Researcher: The target is a possible adhesin/hemolysin from Eubacteriales: MFESALGYNKSNADVLMKQIYDKLSKSGAIVGKLDQYGQRYTVDMLIEGVNGKVATVRTGWILKTGSNIPELTTIYVK

The starting nanobody, numbered sequentially rather than by an antibody scheme, is: QVQLQESGGGLVQAGGSLRLSCAASGSISSTNVVGWYRQAPGKQREFVAISLPRGPLYAGSVKGRFTISRDNAKNTVYLQMNSLEPEDTAVYYCNVRRGYVQYWGQGTQVTVSA

In silico complex, binder last:
């Protein structure tokens, strides 16, 4: 999915992750569930592939209780 | 141990602005996560803005209109609310996360009339 759409695989996943983190604060969040485990939310962002293509990627996140660093829970090309 | 008191709410016409303040009884360090949440009647409390180390996170419905900030010298967190819409009507709560402990204010009512 990511490889065919954008050219990302295990060998270059760090490039994808850097782009995601850099873009995280640039889009508004779809507010998700808040419970004892933390605050969940979704951010859609445009991601540039290493193959020159661009796609909208939906990223899911949790800010765990006790943490100040969001953790990625899901990721897929829309 | 940290007490939070919101102020600055009120009645405002659509298109107007309000600035909410949240005074803390103790020091808020730069590593504490601070945020604003709101709850409209019949709905669950939801975040509006959360100040994270890498930058603020805004709900999509308020991004571009609302700005979270803080004044460490005054131990105060702010929410600047511009271009208000009737859908922004809610009780707004200040939140400070210090480790596993969350502190909440009592809330301040914001009512936006058409």
């Amino acid at each position: 999915m990511f490889e065919s759409a954008l050219g990302y695989n295990k060998s270059n996943a760090d490039v994808l992750m850097k782009q995601i983190y850099d873009k995280l604060s640039k889009s508004g969040a779809i507010v998700g569930k808040l419970d004892q485990y933390g605050q969940r939310y979704t951010v859609d962002m445009l991601i540039e592939g290493v193959n020159g293509k661009v796609a909208t990627v939906r990223t899911g996140w949790i800010l765990k209780t006790g943490s100040n660093i969001p953790e990625l829970t899901t990721i897929y090309v829309k | 141990q940290v007490q939070l008191q919101e102020s600055g709410g009120g009645l405002v016409q659509a298109g107007g602005s309000l600035r909410l303040s949240c005074a803390a009884s103790g020091s808020i360090s730069s590593t504490n996560v601070v945020g604003w949440y709101r709850q409209a009647p019949g709905k669950q409390r939801e975040f509006v803005a959360i100040s994270l180390p890498r930058g603020p996170l805004y709900a999509g419905s308020v991004k571009g209109r609302f700005t979270i900030s803080r004044d460490n010298a005054k131990n105060t967190v702010y929410l600047q609310m511009n271009s208000l819409e009737p859908e922004d009507t809610a009780v707004y709560y200040c939140n400070v996360r210090r480790g596993y402990v969350q502190y909440w204010g009592q809330g301040t009512q914001v009512t936006v009339s058409a």

Modeller: All structures and outcomes here are computed predictions, untested by experiment.

Researcher: The first trial makes P56Q and Y58R in the binder's CDR2. P56 grazes target S25, and Y58 shares a backbone-to-backbone hydrogen bond with target A29. How does predicted affinity change?

Modeller: Predicted affinity rises sharply, making this the current lead. R58 keeps the A29 bond and adds one to the backbone of target S25, while the backbone of Q56 also bonds to S25. Anchoring CDR2 there plausibly helps, though neither substitution can take sole credit.

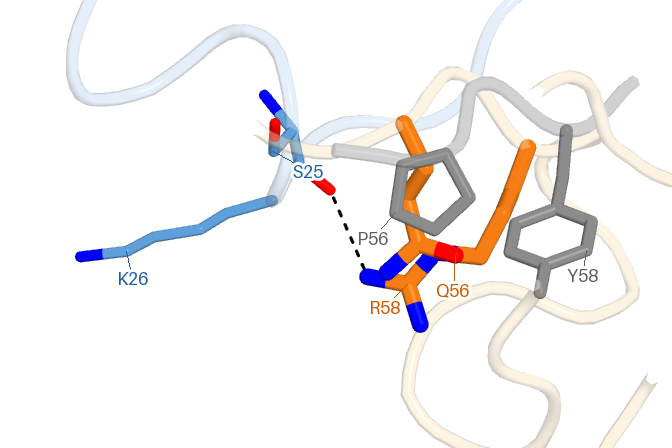
Y58R and P56Q beside target S25 and K26, with old side chains gray, new ones orange and target residues blue. Throughout, dashed lines are the polar contacts of just the one model drawn; the text follows the consensus of the predictions, so the two can differ.

Researcher: Do R58Y and G99I make it bind better? R58 bonds to target S25 and A29, while G99 in CDR3 brushes target T65 and G66.

Modeller: No, it is predicted to bind far worse, with no reliable placement on the target. Losing arginine's bond to S25 may matter, as may replacing a flexible glycine with branched isoleucine.

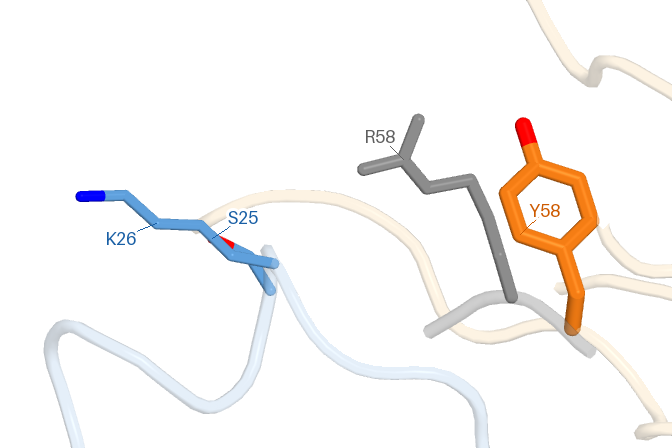
R58Y beside target S25 and K26.

Researcher: Binder L57 rests against target L24 and Y41, and Y100 in CDR3 against target Q36 and T65. After L57V and Y100F, is binding more or less tight?

Modeller: Much less tight, the prediction suggests, and the binding geometry is uncertain. Valine shortens a hydrophobic side chain and phenylalanine removes a hydroxyl; either could be responsible.

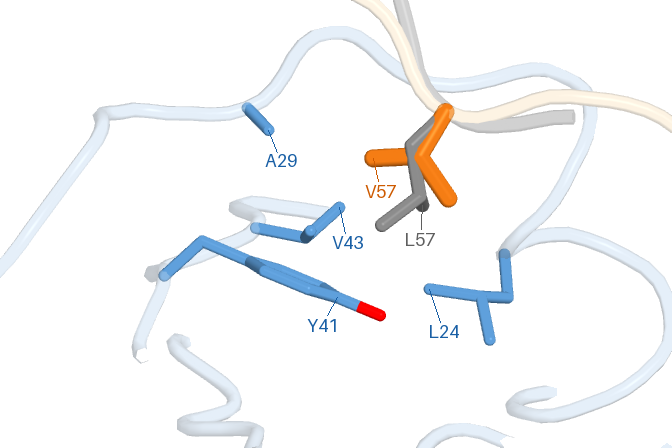
L57V with target L24, A29, Y41 and V43.

Researcher: How does a variant with S30K and L57F compare with the current lead? The backbone of S30 in CDR1 bonds to target N68, and L57 contacts target L24 and Y41.

Modeller: Its predicted affinity falls far short. K30 finds no stable partner, and binder V33 loses target L63. F57 keeps leucine's contacts and adds target A29, V43, W61 and P70, so wider contact need not mean a better fit. The ring may crowd the site, or the lost N68 bond may be costly.

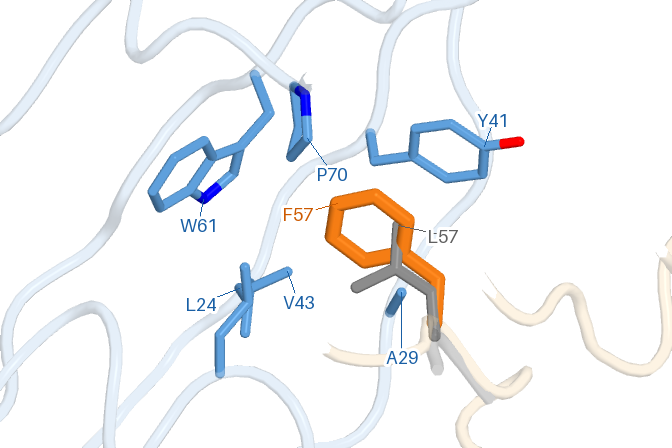
L57F among target L24, A29, Y41, V43, W61 and P70.

Researcher: L52 in CDR2 lies against target L63 and P70. True or false: L52F strengthens binding.

Modeller: False; predicted binding is essentially unchanged, so leucine stays. F52 keeps P70 but loses L63, which binder R97 now contacts, perhaps compensating.

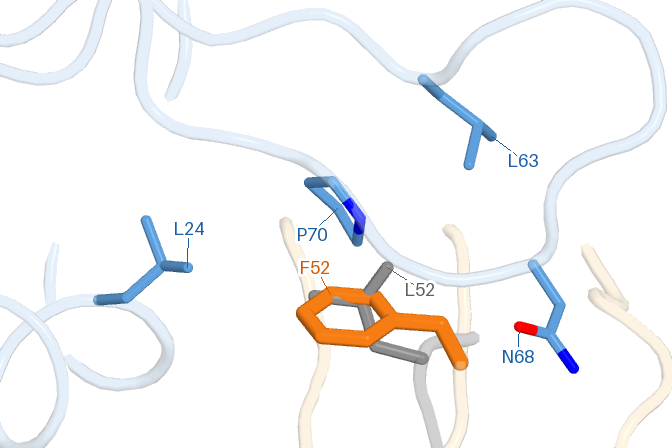
L52F with target L24, L63, N68 and P70.

Researcher: Describe the effect of G55S with R58L. Binder G55 only skims target S25, while R58 bonds to target S25 and A29.

Modeller: Predicted affinity falls. S55 makes only glancing contact with target L24, S25 and P70. L58 retains the backbone bond to A29, but its side chain cannot donate a hydrogen bond to S25. That loss is a plausible cause, although G55S could contribute.

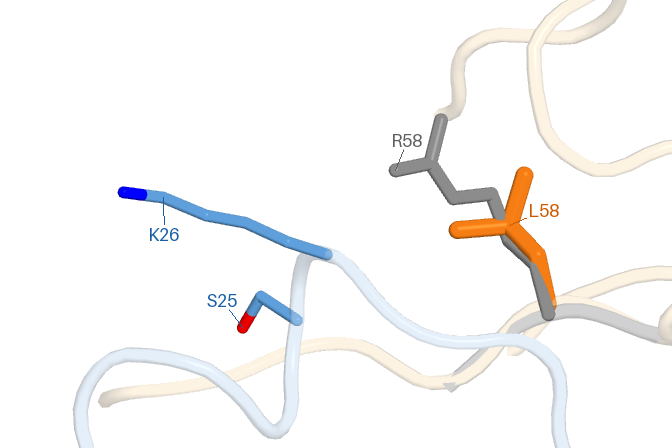
R58L beside target S25 and K26.

Researcher: R54 in CDR2 hardly reaches target S25. Does R54N improve binding?

Modeller: No, predicted binding is far worse, and no dependable bound arrangement emerges. The arginine's faint contact does not explain so large a loss.

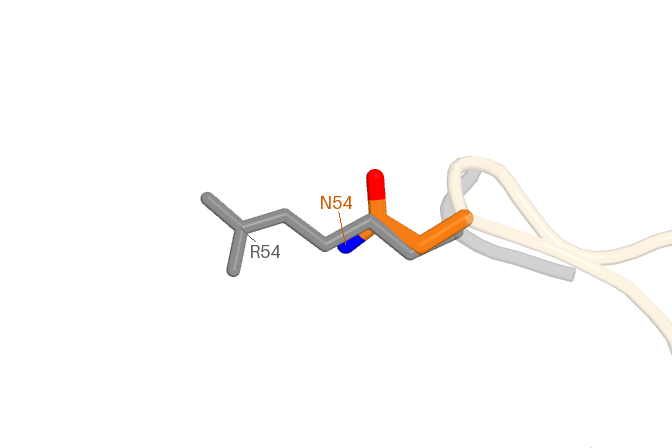
R54N, with no target residue close enough to be drawn.

Researcher: Binder I50 sits against target Y41, and L52 against target L63 and P70. After I50V and L52Y, is binding tighter or looser?

Modeller: Apparently neither; modelled binding looks unchanged, and the current lead stays. V50 only brushes Y41, while Y52 keeps P70 and loses L63. As with phenylalanine, a ring at 52 seems tolerated without evident benefit.

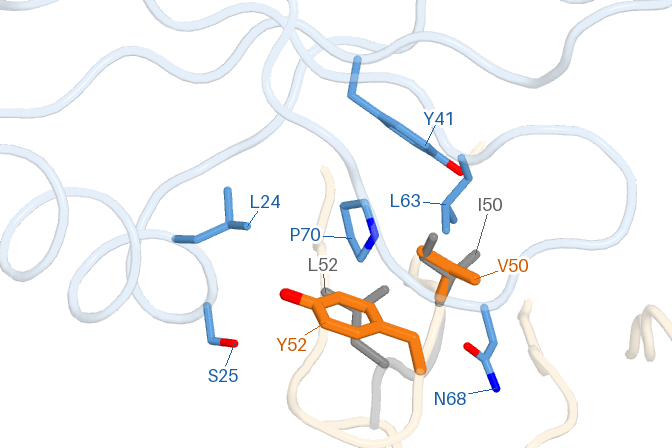
L52Y and I50V with target L24, S25, Y41, L63, N68 and P70.

Researcher: How does I50V alone, trimming that CDR2 contact with target Y41, compare with the current lead?

Modeller: It outperforms it in predicted affinity and is carried forward. V50 still sits against Y41, and binder R97 gains target L34. The smaller hydrophobic side chain may let the surfaces settle together, a benefit that L52Y apparently offsets in the previous trial.

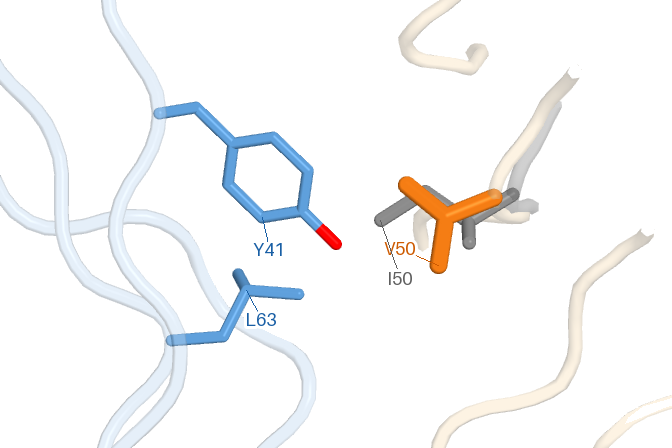
I50V beside target Y41 and L63.

Researcher: True or false: R58K with R97K strengthens binding. R58 bonds to target S25 and A29; R97 in CDR3 leans on target L34 and bonds to the backbone of target L63.

Modeller: False; predicted binding gets much weaker, with no trustworthy pose. Lysine keeps the positive charge, so arginine's reach or hydrogen-bonding geometry probably matters at one or both positions.

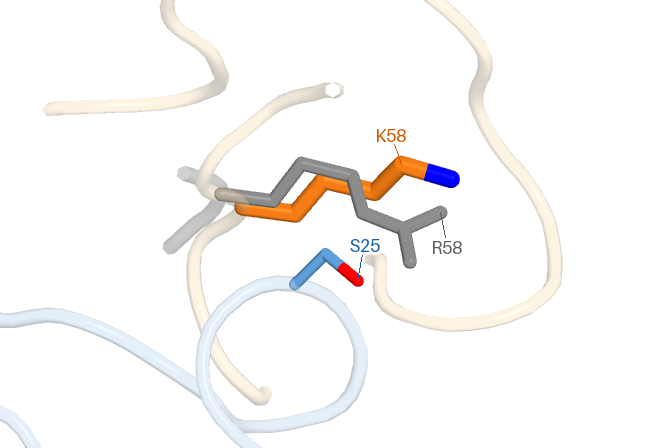
R58K beside target S25.

Researcher: N32 in CDR1 lightly touches target N68. What does N32D do to affinity?

Modeller: Predicted affinity holds steady, and the substitution is not kept. D32 touches N68 just as lightly, so the new negative charge probably lies too far out to matter.

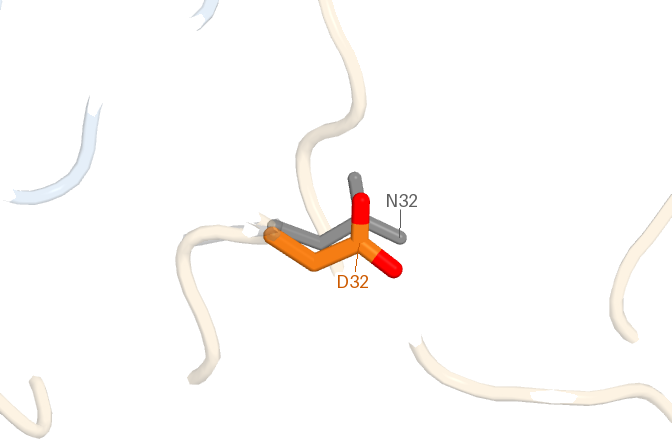
N32D, with no target residue near enough to show.

Researcher: Do Q56H and R58S help? Both original binder residues bond to target S25, and R58 also to target A29.

Modeller: No, computed binding is much worse, and the binder cannot be placed with confidence. Serine is probably too short to replace arginine's bond to S25, though histidine's effect cannot be separated out.

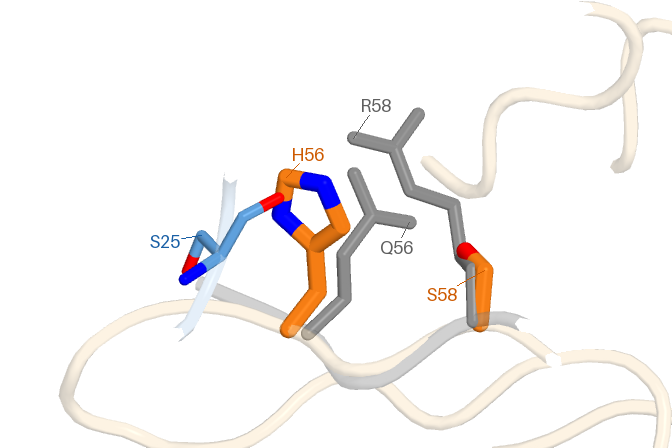
R58S and Q56H beside target S25.

Researcher: V33 in CDR1 contacts target L63 and N68, and binder R58 links target S25 and A29. After V33T and R58S, is binding stronger or weaker?

Modeller: Much weaker, by prediction, again without a settled pose. R58S is common to both trials and so is suspect, but putting threonine's hydroxyl beside hydrophobic L63 could also hurt.

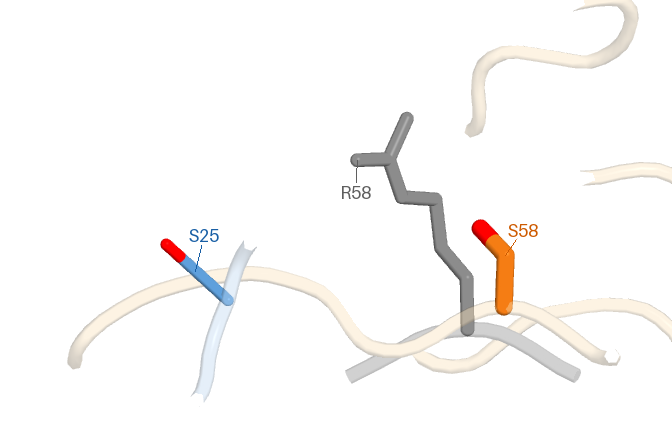
R58S beside target S25.

Researcher: How does L57W with A59L measure up to the current lead? In CDR2, L57 meets target L24 and Y41, and A59 grazes target G28 and A29.

Modeller: It falls far below it in predicted affinity. W57 additionally reaches target A29, V43, W61, L63 and P70, while L59 stays marginal. Binder Q56 and R58 both lose their bonds to target S25, suggesting that the added bulk displaces CDR2.

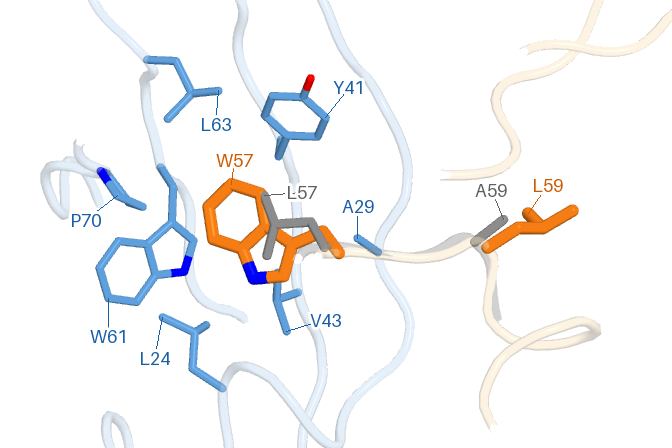
L57W and A59L with target L24, A29, Y41, V43, W61, L63 and P70.

Researcher: Binder S30 bonds through its backbone to target N68, and R97 engages target L34 and L63. True or false: S30T with R97G strengthens binding.

Modeller: False; predicted binding weakens greatly, and the new contacts are too uncertain to read. Glycine removes the side chain and may loosen CDR3, though S30T could share the blame.

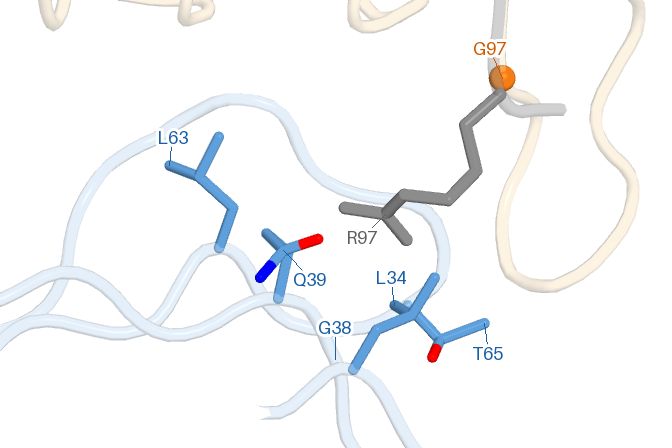
R97G, with the variant laid onto the earlier design's pose, near target L34, G38, Q39, L63 and T65.

Researcher: What change follows P53Y and G99R? P53 in CDR2 rests on target N68, and G99 in CDR3 skims target T65 and G66.

Modeller: Predicted affinity rises, and this becomes the current lead. Y53 forms a backbone-to-backbone hydrogen bond with target N68 and lies against both N68 and I69. R99 remains peripheral, and binder R97 loses target L34. Replacing proline frees a backbone NH for bonding, and the aromatic ring offers more surface, so P53Y is the likelier contributor, although it is not tried alone.

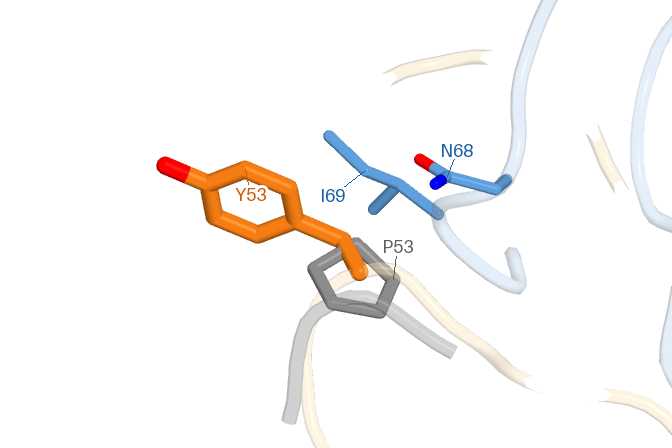
P53Y beside target N68 and I69.

Researcher: Do T31R and R97I improve binding? T31 in CDR1 brushes target G66, S67 and N68, and binder R97 now rests on target Q39.

Modeller: No, predicted binding stays about the same, and neither is kept. R31 gains a backbone-to-backbone bond with N68 and I97 contacts target L34 and Q39, while binder Y100 trades target T65 for D35. Gains and losses may balance. In this setting, position 97 does not appear to require arginine.

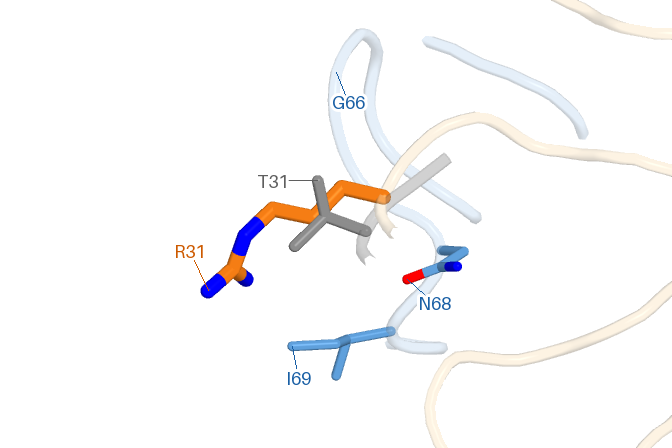
T31R with target G66, N68 and I69.

Researcher: Which design is best overall?

Modeller: The one carrying I50V, P53Y, P56Q, Y58R and G99R, predicted to bind far better than the start, with a confidently modelled interface: QVQLQESGGGLVQAGGSLRLSCAASGSISSTNVVGWYRQAPGKQREFVAVSLYRGQLRAGSVKGRFTISRDNAKNTVYLQMNSLEPEDTAVYYCNVRRRYVQYWGQGTQVTVSA

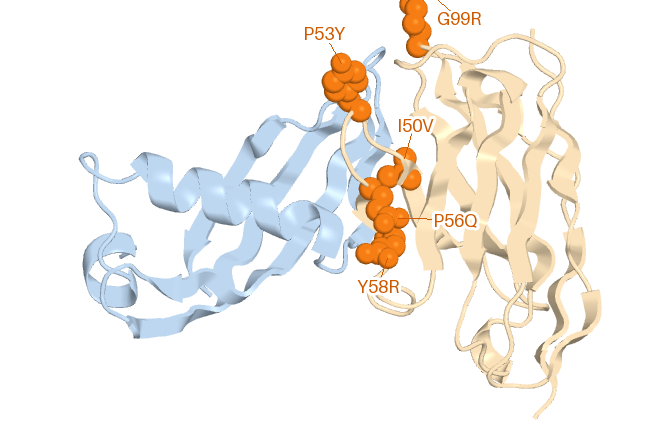
The final complex, with the target pale blue, the binder pale orange and side chains that differ from the start as orange spheres.

Researcher: What does this target want from a binder?

Modeller: The predictions favor an interface centered on CDR2 and secured by hydrogen bonds involving backbone atoms. Binder R58 bonds to target S25 and A29, Q56 to target S25, and Y53 and S30 to target N68. Arginine is preferred at 58: every variant replacing it fares worse, although each carries a second substitution. At 53, a free backbone NH and an aromatic ring appear useful.

Around those bonds, they favor modest hydrophobic side chains: binder V50 on target Y41, L57 on target L24 and Y41, and V33 and L52 on target L63, with a ring also tolerated at 52. Framework F47 covers target V31 and Y41, and Y100 in CDR3 meets target Q36 and T65.

They argue against R54N, despite that arginine's faint contact. On the evidence of paired substitutions, they also discourage glycine at 97 and either shrinking or enlarging L57, where large rings touch more of the target yet come with much weaker predicted binding.